Fitting a minibinder to the loops of a DUF433 protein

A surface that mixes charged and greasy side chains is an awkward thing to bind. Covering its hydrocarbon keeps water away, but covering a charge is costly unless the binder supplies a partner. This site on a bacterial DUF433 domain-containing protein, made mostly of loops, sets arginine and aspartate alongside methionine, proline and tyrosine.

Target sequence: MGMSFEKGPLMLELDRITQQPEVMGGKACIRGMRVTVSTVVGQIGAGYTVDEVLADYPYLEREDIMQALRYAAWRAEEREVQLAGGT

Starting minibinder, 90 residues: SNIRVPIDFDGLTYESLLAGVAPYVKKGDETAEAVVEALVKAYKAGDIKTLQNLKKRLEKDLAAAEEPDIKRIFEALIAAVQQLIEKLQQ

Computed backbone of the complex, before any changes:
């Protein structure tokens, strides 16, 4: 039995997502590589499994794909977050 | 192109393969570094299928590349992966 823990706000730690003007025209990419988040998310959205994406992109890692998906989820939210109690 | 990467097949490491492609690859090229890491890992595991998949991906990347220096990077990496596949098939 542990203490009652209240989880704080989701900590978005996307250390594998990069955006550099000189890489793929400034699109969000994986670890500075010439692989866009859009490409990775698009493969999953087309029905490929994570393992199938890794087979097609063997220099990617599972966490790269997970972070790409988390980044896309974050981008799909409203970015003006209502802070504590509607201030 | 006629790129031949110097490879120490018996003592292959990330550092030794990266050194072999260094004439073609800018220092700090994140794509090339990730590919080199994957090549070494797959080669050490004897994983010809992953090496073949890497080659196919690199060929698509080469076809999509527009800049000559980026094309040369992919050409060097393709040459390296082909040499590793050939070694494992001996």
């Amino acid at each position: 039995m542990g203490m009652s823990f209240e989880k704080g706000p989701l900590m978005l730690e996307l250390d594998r997502i990069t955006q550099q003007p000189e890489v793929m025209g400034g699109k969000a990419c994986i670890r500075g590589m010439r692989v866009t988040v859009s490409t990775v998310v698009g493969q999953i959205g087309a029905g490929y499994t994570v393992d199938e994406v890794l087979a097609d992109y063997p220099y990617l890692e599972r966490e790269d794909i997970m972070q790409a998906l988390r980044y896309a989820a974050w981008r799909a939210e409203e970015r003006e977050v209502q802070l504590a109690g509607g201030t | 192109s006629n790129i031949r990467v110097p490879i120490d097949f018996d003592g292959l490491t990330y550092e030794s393969l990266l050194a072999g492609v260094a004439p073609y690859v800018k220092k700090g090229d994140e794509t090339a570094e990730a590919v080199v890491e994957a090549l070494v890992k797959a080669y050490k595991a004897g994983d010809i299928k992953t090496l073949q998949n890497l080659k196919k991906r690199l060929e698509k990347d080469l076809a999509a590349a527009e800049e000559p220096d980026i094309k040369r990077i992919f050409e060097a990496l393709i040459a390296a992966v082909q040499q590793l596949i050939e070694k494992l098939q001996q």

All structures here are computed, so every effect on binding is a prediction rather than a measurement.

The binder meets the target with its second, third and fourth helices and a loop. Each mutant is built on and compared with the reference, meaning the best design so far.

The first mutant changes binder valine 35 to asparagine and lysine 60 to valine. Val35, in the second helix, rests against target Tyr59, while Lys60, in the third, forms a salt bridge with target Asp56. The result is expected to be a much weaker binder. It has no reliable modeled placement, but a polar amide beside the ring and a lost charge pair could each contribute.

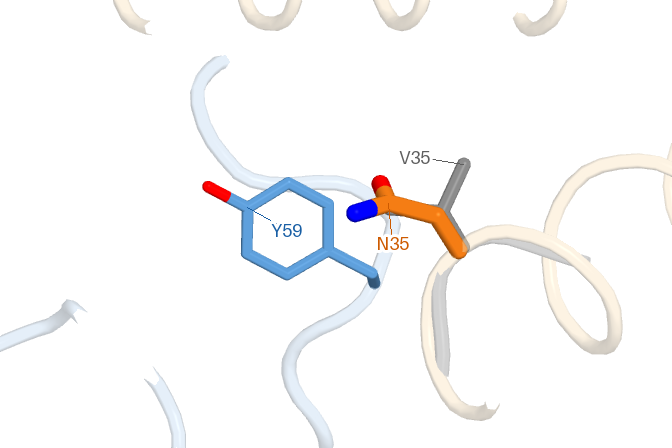
Valine 35 to asparagine, overlaid on the earlier pose near target Tyr59, with the old side chain gray, the new orange and the target blue. Dashes in these pictures mark polar contacts in a single prediction; a bond that most other predictions lack is treated as absent in the text.

Next, binder aspartate 29 goes to serine and isoleucine 70 to valine. Both touch target Arg34, Asp29 through a salt bridge from the loop and Ile70 through packing from the fourth helix. These edits are expected to hurt badly. No convincing complex emerges, perhaps because the arginine loses both a counter-charge and some nonpolar support.

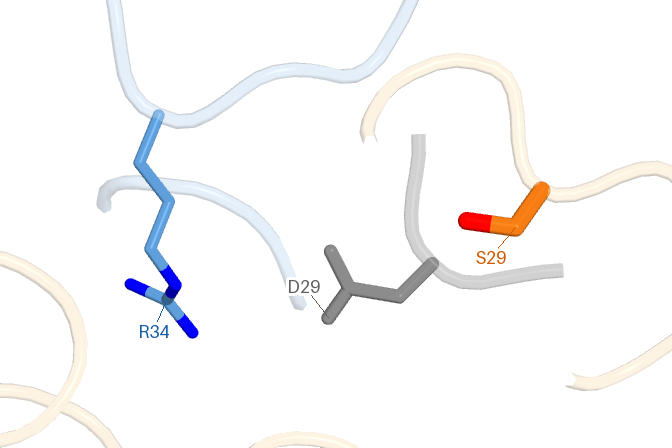
Aspartate 29 to serine, beside target Arg34.

In the binder's fourth helix, isoleucine 73 changes to glutamate and phenylalanine 74 to isoleucine. Both old side chains only graze target Arg34. This mutant is expected to be a much stronger binder, and both edits carry forward in the new reference. Glu73 forms a salt bridge with Arg34, binder Thr31 now packs against that arginine too, and Ile74 makes no consistent target contact. The added charge pair is a likely explanation, although the edits are not tested separately.

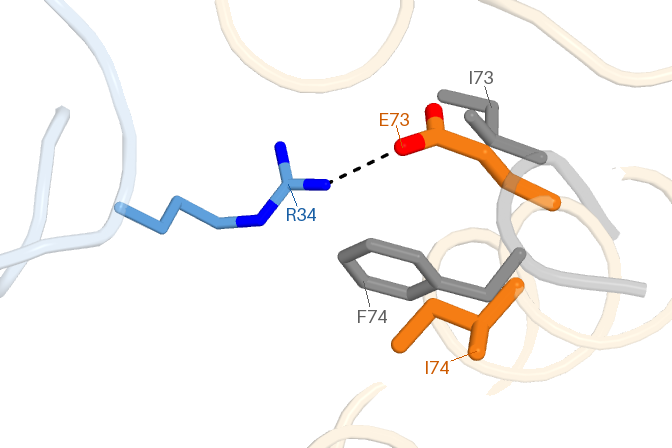
Isoleucine 73 to glutamate and phenylalanine 74 to isoleucine, with target Arg34.

Another mutant takes binder aspartate 29 to glutamate and arginine 57 to lysine. Asp29 pairs with target Arg34. Arg57, in the third helix, forms a salt bridge with target Asp56, hydrogen bonds to its backbone and to Tyr57, and lies against Asp56, Tyr57 and Tyr59. A far weaker binder is expected. Its placement is uncertain, but since both charges survive, geometry probably matters: glutamate reaches farther, and lysine lacks arginine's flat, hydrogen-bonding head.

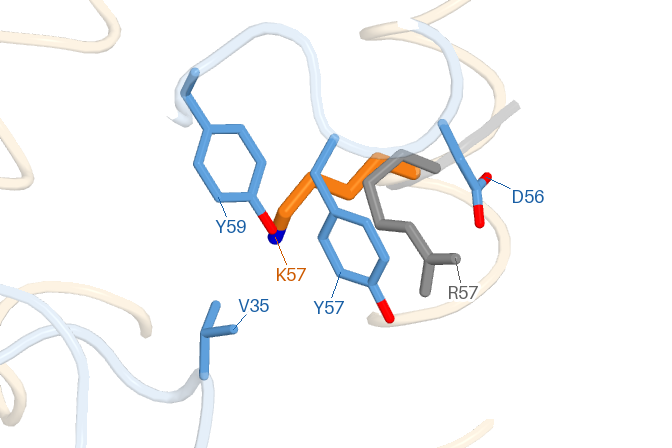
Arginine 57 to lysine, overlaid on the earlier pose near target Asp56, Tyr57 and Tyr59.

Binder asparagine 53 to tryptophan comes with glutamate 73 to tyrosine. Asn53, in the third helix, brushes target Ala55 and Pro58 in this reference, and Glu73 pairs with target Arg34. The combination is expected to hurt considerably. Modeling gives no dependable arrangement. Tyrosine cannot replace the negative charge, and tryptophan may be too bulky for its spot.

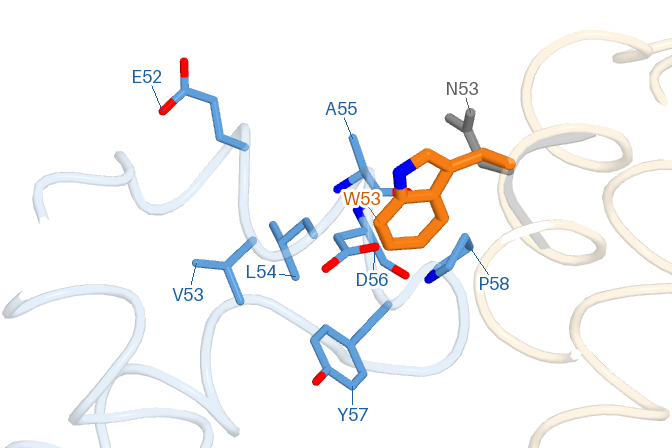
Asparagine 53 to tryptophan, overlaid on the earlier pose along target Glu52 through Pro58.

The next edits are binder alanine 34 to methionine and lysine 60 to asparagine. Ala34, in the second helix, sits against target Met33, while Lys60 pairs with target Asp56. The mutant is expected to be a much weaker binder, with no trustworthy contacts to inspect. Methionine might crowd a space that suits a methyl group, or the missing lysine charge might be responsible.

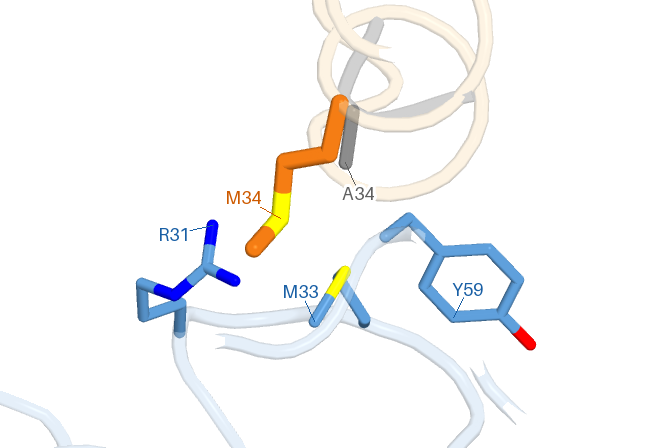
Alanine 34 to methionine, overlaid on the earlier pose near target Arg31, Met33 and Tyr59.

In the binder's second helix, glutamate 30 goes to glutamine and threonine 31 to proline. Glu30 lies against target Gly32 and Met33. Thr31 touches target Met33 and Arg34 and hydrogen bonds to the latter's backbone. Together the edits are expected to hurt greatly. Gln30 keeps only Gly32, and Pro31 keeps the packing without the hydrogen bond, while binder Arg57 gains contact with target Pro58. Proline's rigid ring may offer too little in exchange for that bond.

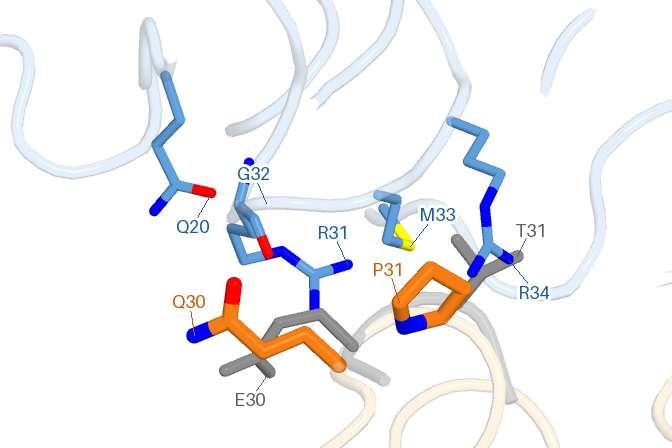
Glutamate 30 to glutamine and threonine 31 to proline, near target Gly32, Met33 and Arg34.

Binder glutamate 30 to isoleucine is paired with arginine 57 to methionine. Glu30 contacts target Gly32 and Met33, and Arg57 engages target Asp56, Tyr57 and Tyr59. This design is expected to be a far weaker binder, and how it would dock is unclear. Methionine offers a long, flexible chain but none of arginine's charge or hydrogen bond donors, which plausibly accounts for part of the loss.

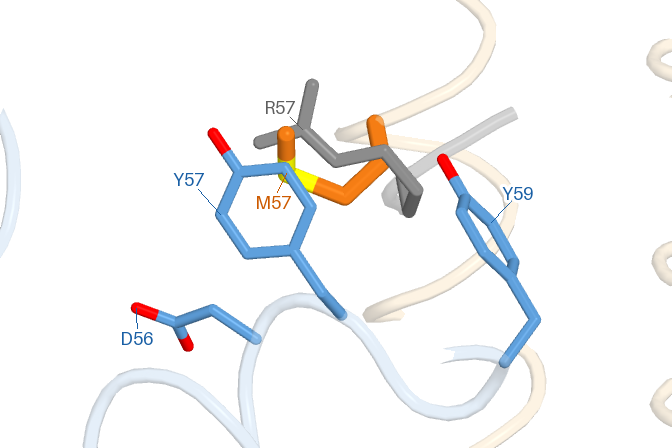
Arginine 57 to methionine, with target Asp56, Tyr57 and Tyr59.

Then come binder glutamate 30 to tyrosine and asparagine 53 to tyrosine. The glutamate rests on target Gly32 and Met33, and the asparagine lightly touches target Ala55 and Pro58. The pair is expected to hurt severely. No clear binding arrangement results, possibly because a large ring fits poorly at one or both positions.

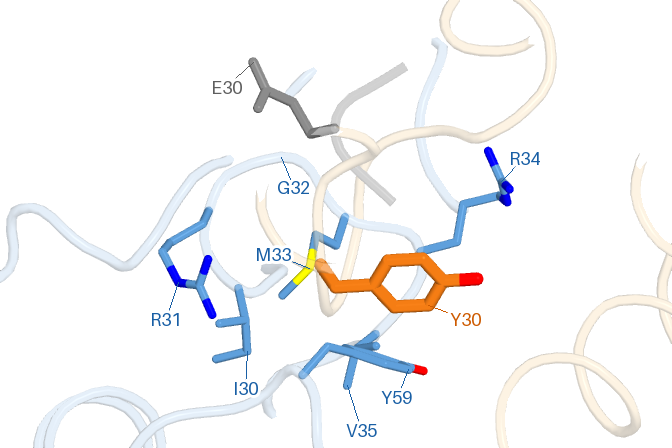
Glutamate 30 to tyrosine, overlaid on the earlier pose near target Arg31, Gly32 and Met33.

A further mutant changes binder glutamate 30 to arginine and threonine 31 to valine. Between them, the old residues cover target Gly32 through Arg34, with Thr31 bonding to the backbone. A much weaker binder is expected here. Arg30 touches target Arg31 and Gly32, Val31 still meets target Met33 and Arg34, and binder Arg57 picks up target Pro58. Valine has threonine's shape without its hydroxyl, so the lost hydrogen bond is one suspect. Repulsion between the neighboring arginines is another.

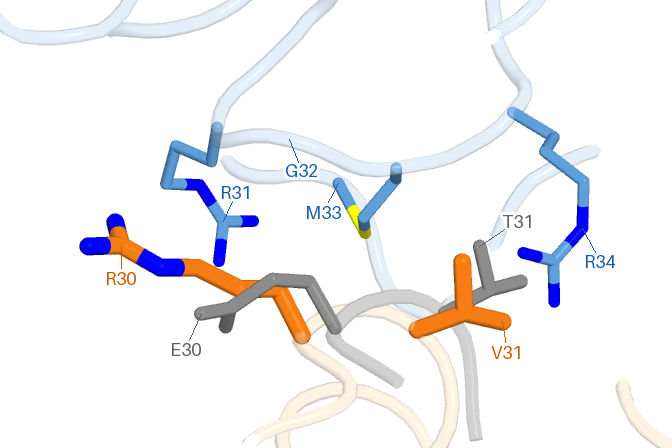
Glutamate 30 to arginine and threonine 31 to valine, along target Arg31 through Arg34.

Binder aspartate 29 to lysine and isoleucine 70 to proline alter a salt bridge partner and a packing partner of target Arg34. They are expected to hurt a great deal, and the modeled complex is unreliable. Lysine probably repels the arginine, while proline may distort the fourth helix.

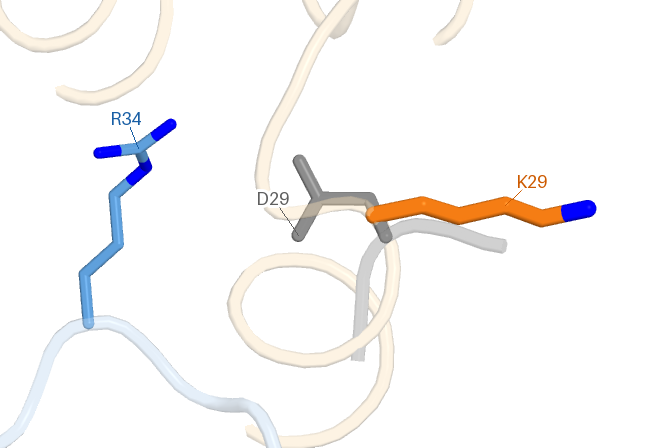
Aspartate 29 to lysine, beside target Arg34.

Now binder threonine 50 goes to aspartate and glutamate 73 to arginine. Thr50, in the third helix, just reaches target Pro58, and Glu73 pairs with target Arg34. The mutant is expected to be a far weaker binder. It finds no well-defined position on the target. Reversing the charge beside Arg34 is a likely cause, though the new aspartate could contribute.

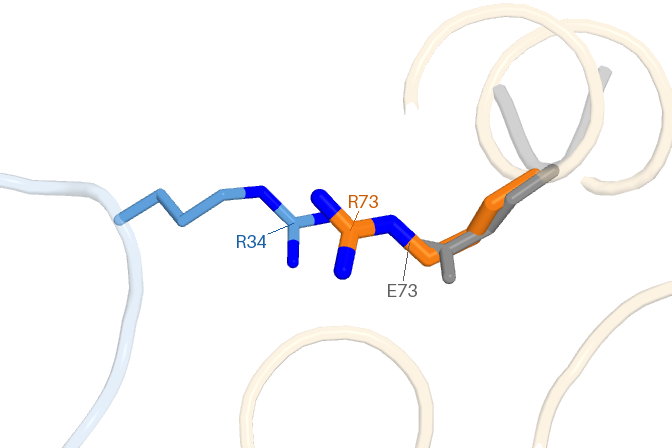
Glutamate 73 to arginine, overlaid on the earlier pose beside target Arg34.

The following mutant changes binder aspartate 29 to glutamate and glutamate 73 to aspartate. Each old residue forms a salt bridge with target Arg34. The swap is expected to hurt sharply, and it leaves the docking unresolved. Net charge is unchanged, which suggests that at least one of these acids needs a particular length to place its carboxylate well.

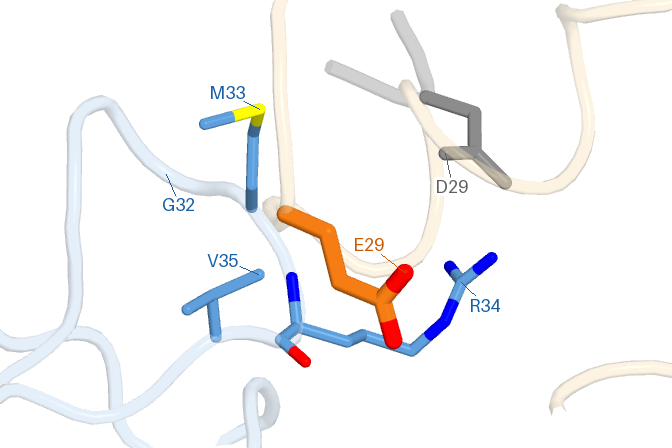
Aspartate 29 to glutamate, overlaid on the earlier pose along target Gly32 through Val35.

Binder glutamate 30 to alanine arrives with threonine 31 to methionine. Glu30 touches target Gly32 and Met33, while Thr31 meets target Met33 and Arg34 and bonds to the Arg34 backbone. These edits are expected to help, and the mutant becomes the reference. Ala30 retains Gly32. Met31 gives up the hydrogen bond but spans target Met33, Arg34 and Tyr59. Elsewhere, binder Ala38 leaves Tyr59, and binder Glu37 comes near the like-charged target Glu61. Methionine's wider nonpolar reach may repay the lost bond where proline and valine cannot, but alanine may share the credit.

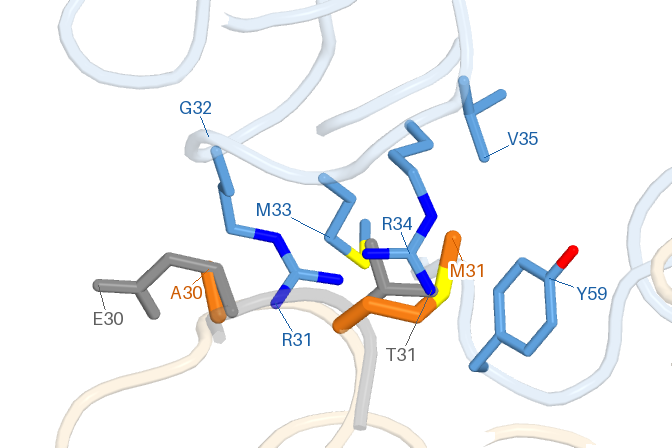
Glutamate 30 to alanine and threonine 31 to methionine, with target Gly32, Met33, Arg34 and Tyr59.

In the binder's third helix, leucine 54 changes to methionine and aspartate 61 to phenylalanine. Leu54 nestles against target Pro58 and Tyr59, and Asp61 hydrogen bonds to that tyrosine. This is expected to be a much weaker binder, without a credible bound structure. Phenylalanine cannot keep the hydrogen bond, and methionine may fit less snugly than branched leucine.

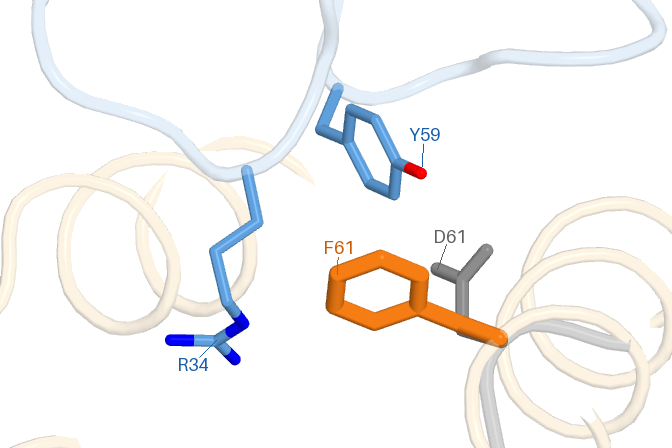
Aspartate 61 to phenylalanine, overlaid on the earlier pose near target Arg34 and Tyr59.

Binder arginine 57 to proline is combined with isoleucine 70 to threonine. Arg57 lies along target Asp56 through Tyr59, holding Asp56 by its charge and its backbone, and Ile70 supports target Arg34. The edits are expected to hurt substantially. Pro57 touches only target Tyr57 and Tyr59, Thr70 still meets Arg34, and binder Asp61 loses its bond to Tyr59. Binder Met31, Ala38 and Thr50 gain contact with target Val35, Tyr59 and Pro58 respectively, and binder Glu37 moves away from target Glu61. These gains apparently cannot offset the lost polar contacts and possible strain from proline in a helix.

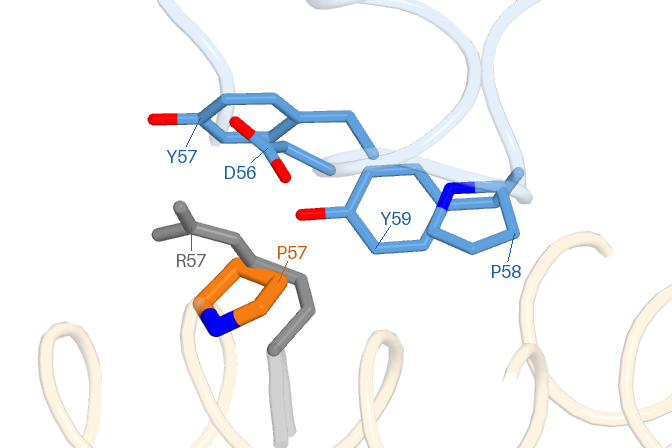
Arginine 57 to proline, with target Asp56, Tyr57, Pro58 and Tyr59.

The best design of the series carries glutamate 30 to alanine, threonine 31 to methionine, isoleucine 73 to glutamate and phenylalanine 74 to isoleucine. It is expected to be a much stronger binder than the start, and its interface is modeled with confidence.

Final sequence: SNIRVPIDFDGLTYESLLAGVAPYVKKGDAMAEAVVEALVKAYKAGDIKTLQNLKKRLEKDLAAAEEPDIKREIEALIAAVQQLIEKLQQ

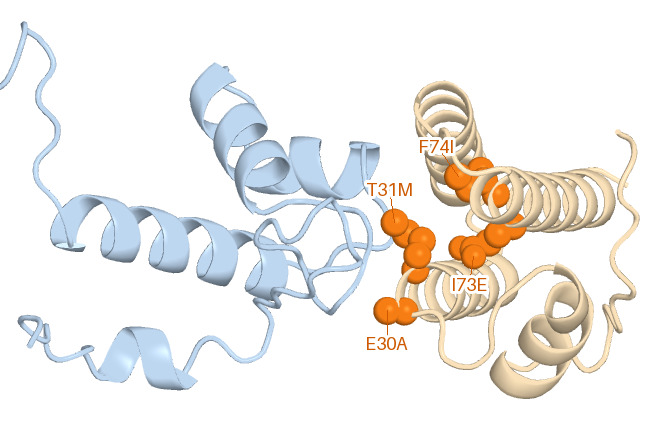
The final complex, with the target pale blue, the binder pale orange and side chains that differ from the start as orange spheres.

The predictions favor a binder that surrounds target Arg34 with acids of suitable length, Asp29 and Glu73, backed by nonpolar Ile70. Target Tyr59 is best served by hydrophobic neighbors, binder Met31, Val35 and Leu54, plus a hydrogen bond from binder Asp61. Binder Arg57 combines both kinds of chemistry, pairing with target Asp56 while lying along the adjacent loop. Modest side chains complete the fit: binder Ala30 at target Gly32, Ala34 at target Met33, and Asn53 bonding to the backbone of target Ala55.

The same predictions argue against positive charges beside target Arg34, swapping the lengths of its acidic partners, and removing binder Arg57 or Lys60. They also disfavor bulky residues at binder positions 30, 34, 53 and 61, and proline in the contacting helices. Because every mutant carries a pair of edits, these preferences are firmer as an overall pattern than at any single position.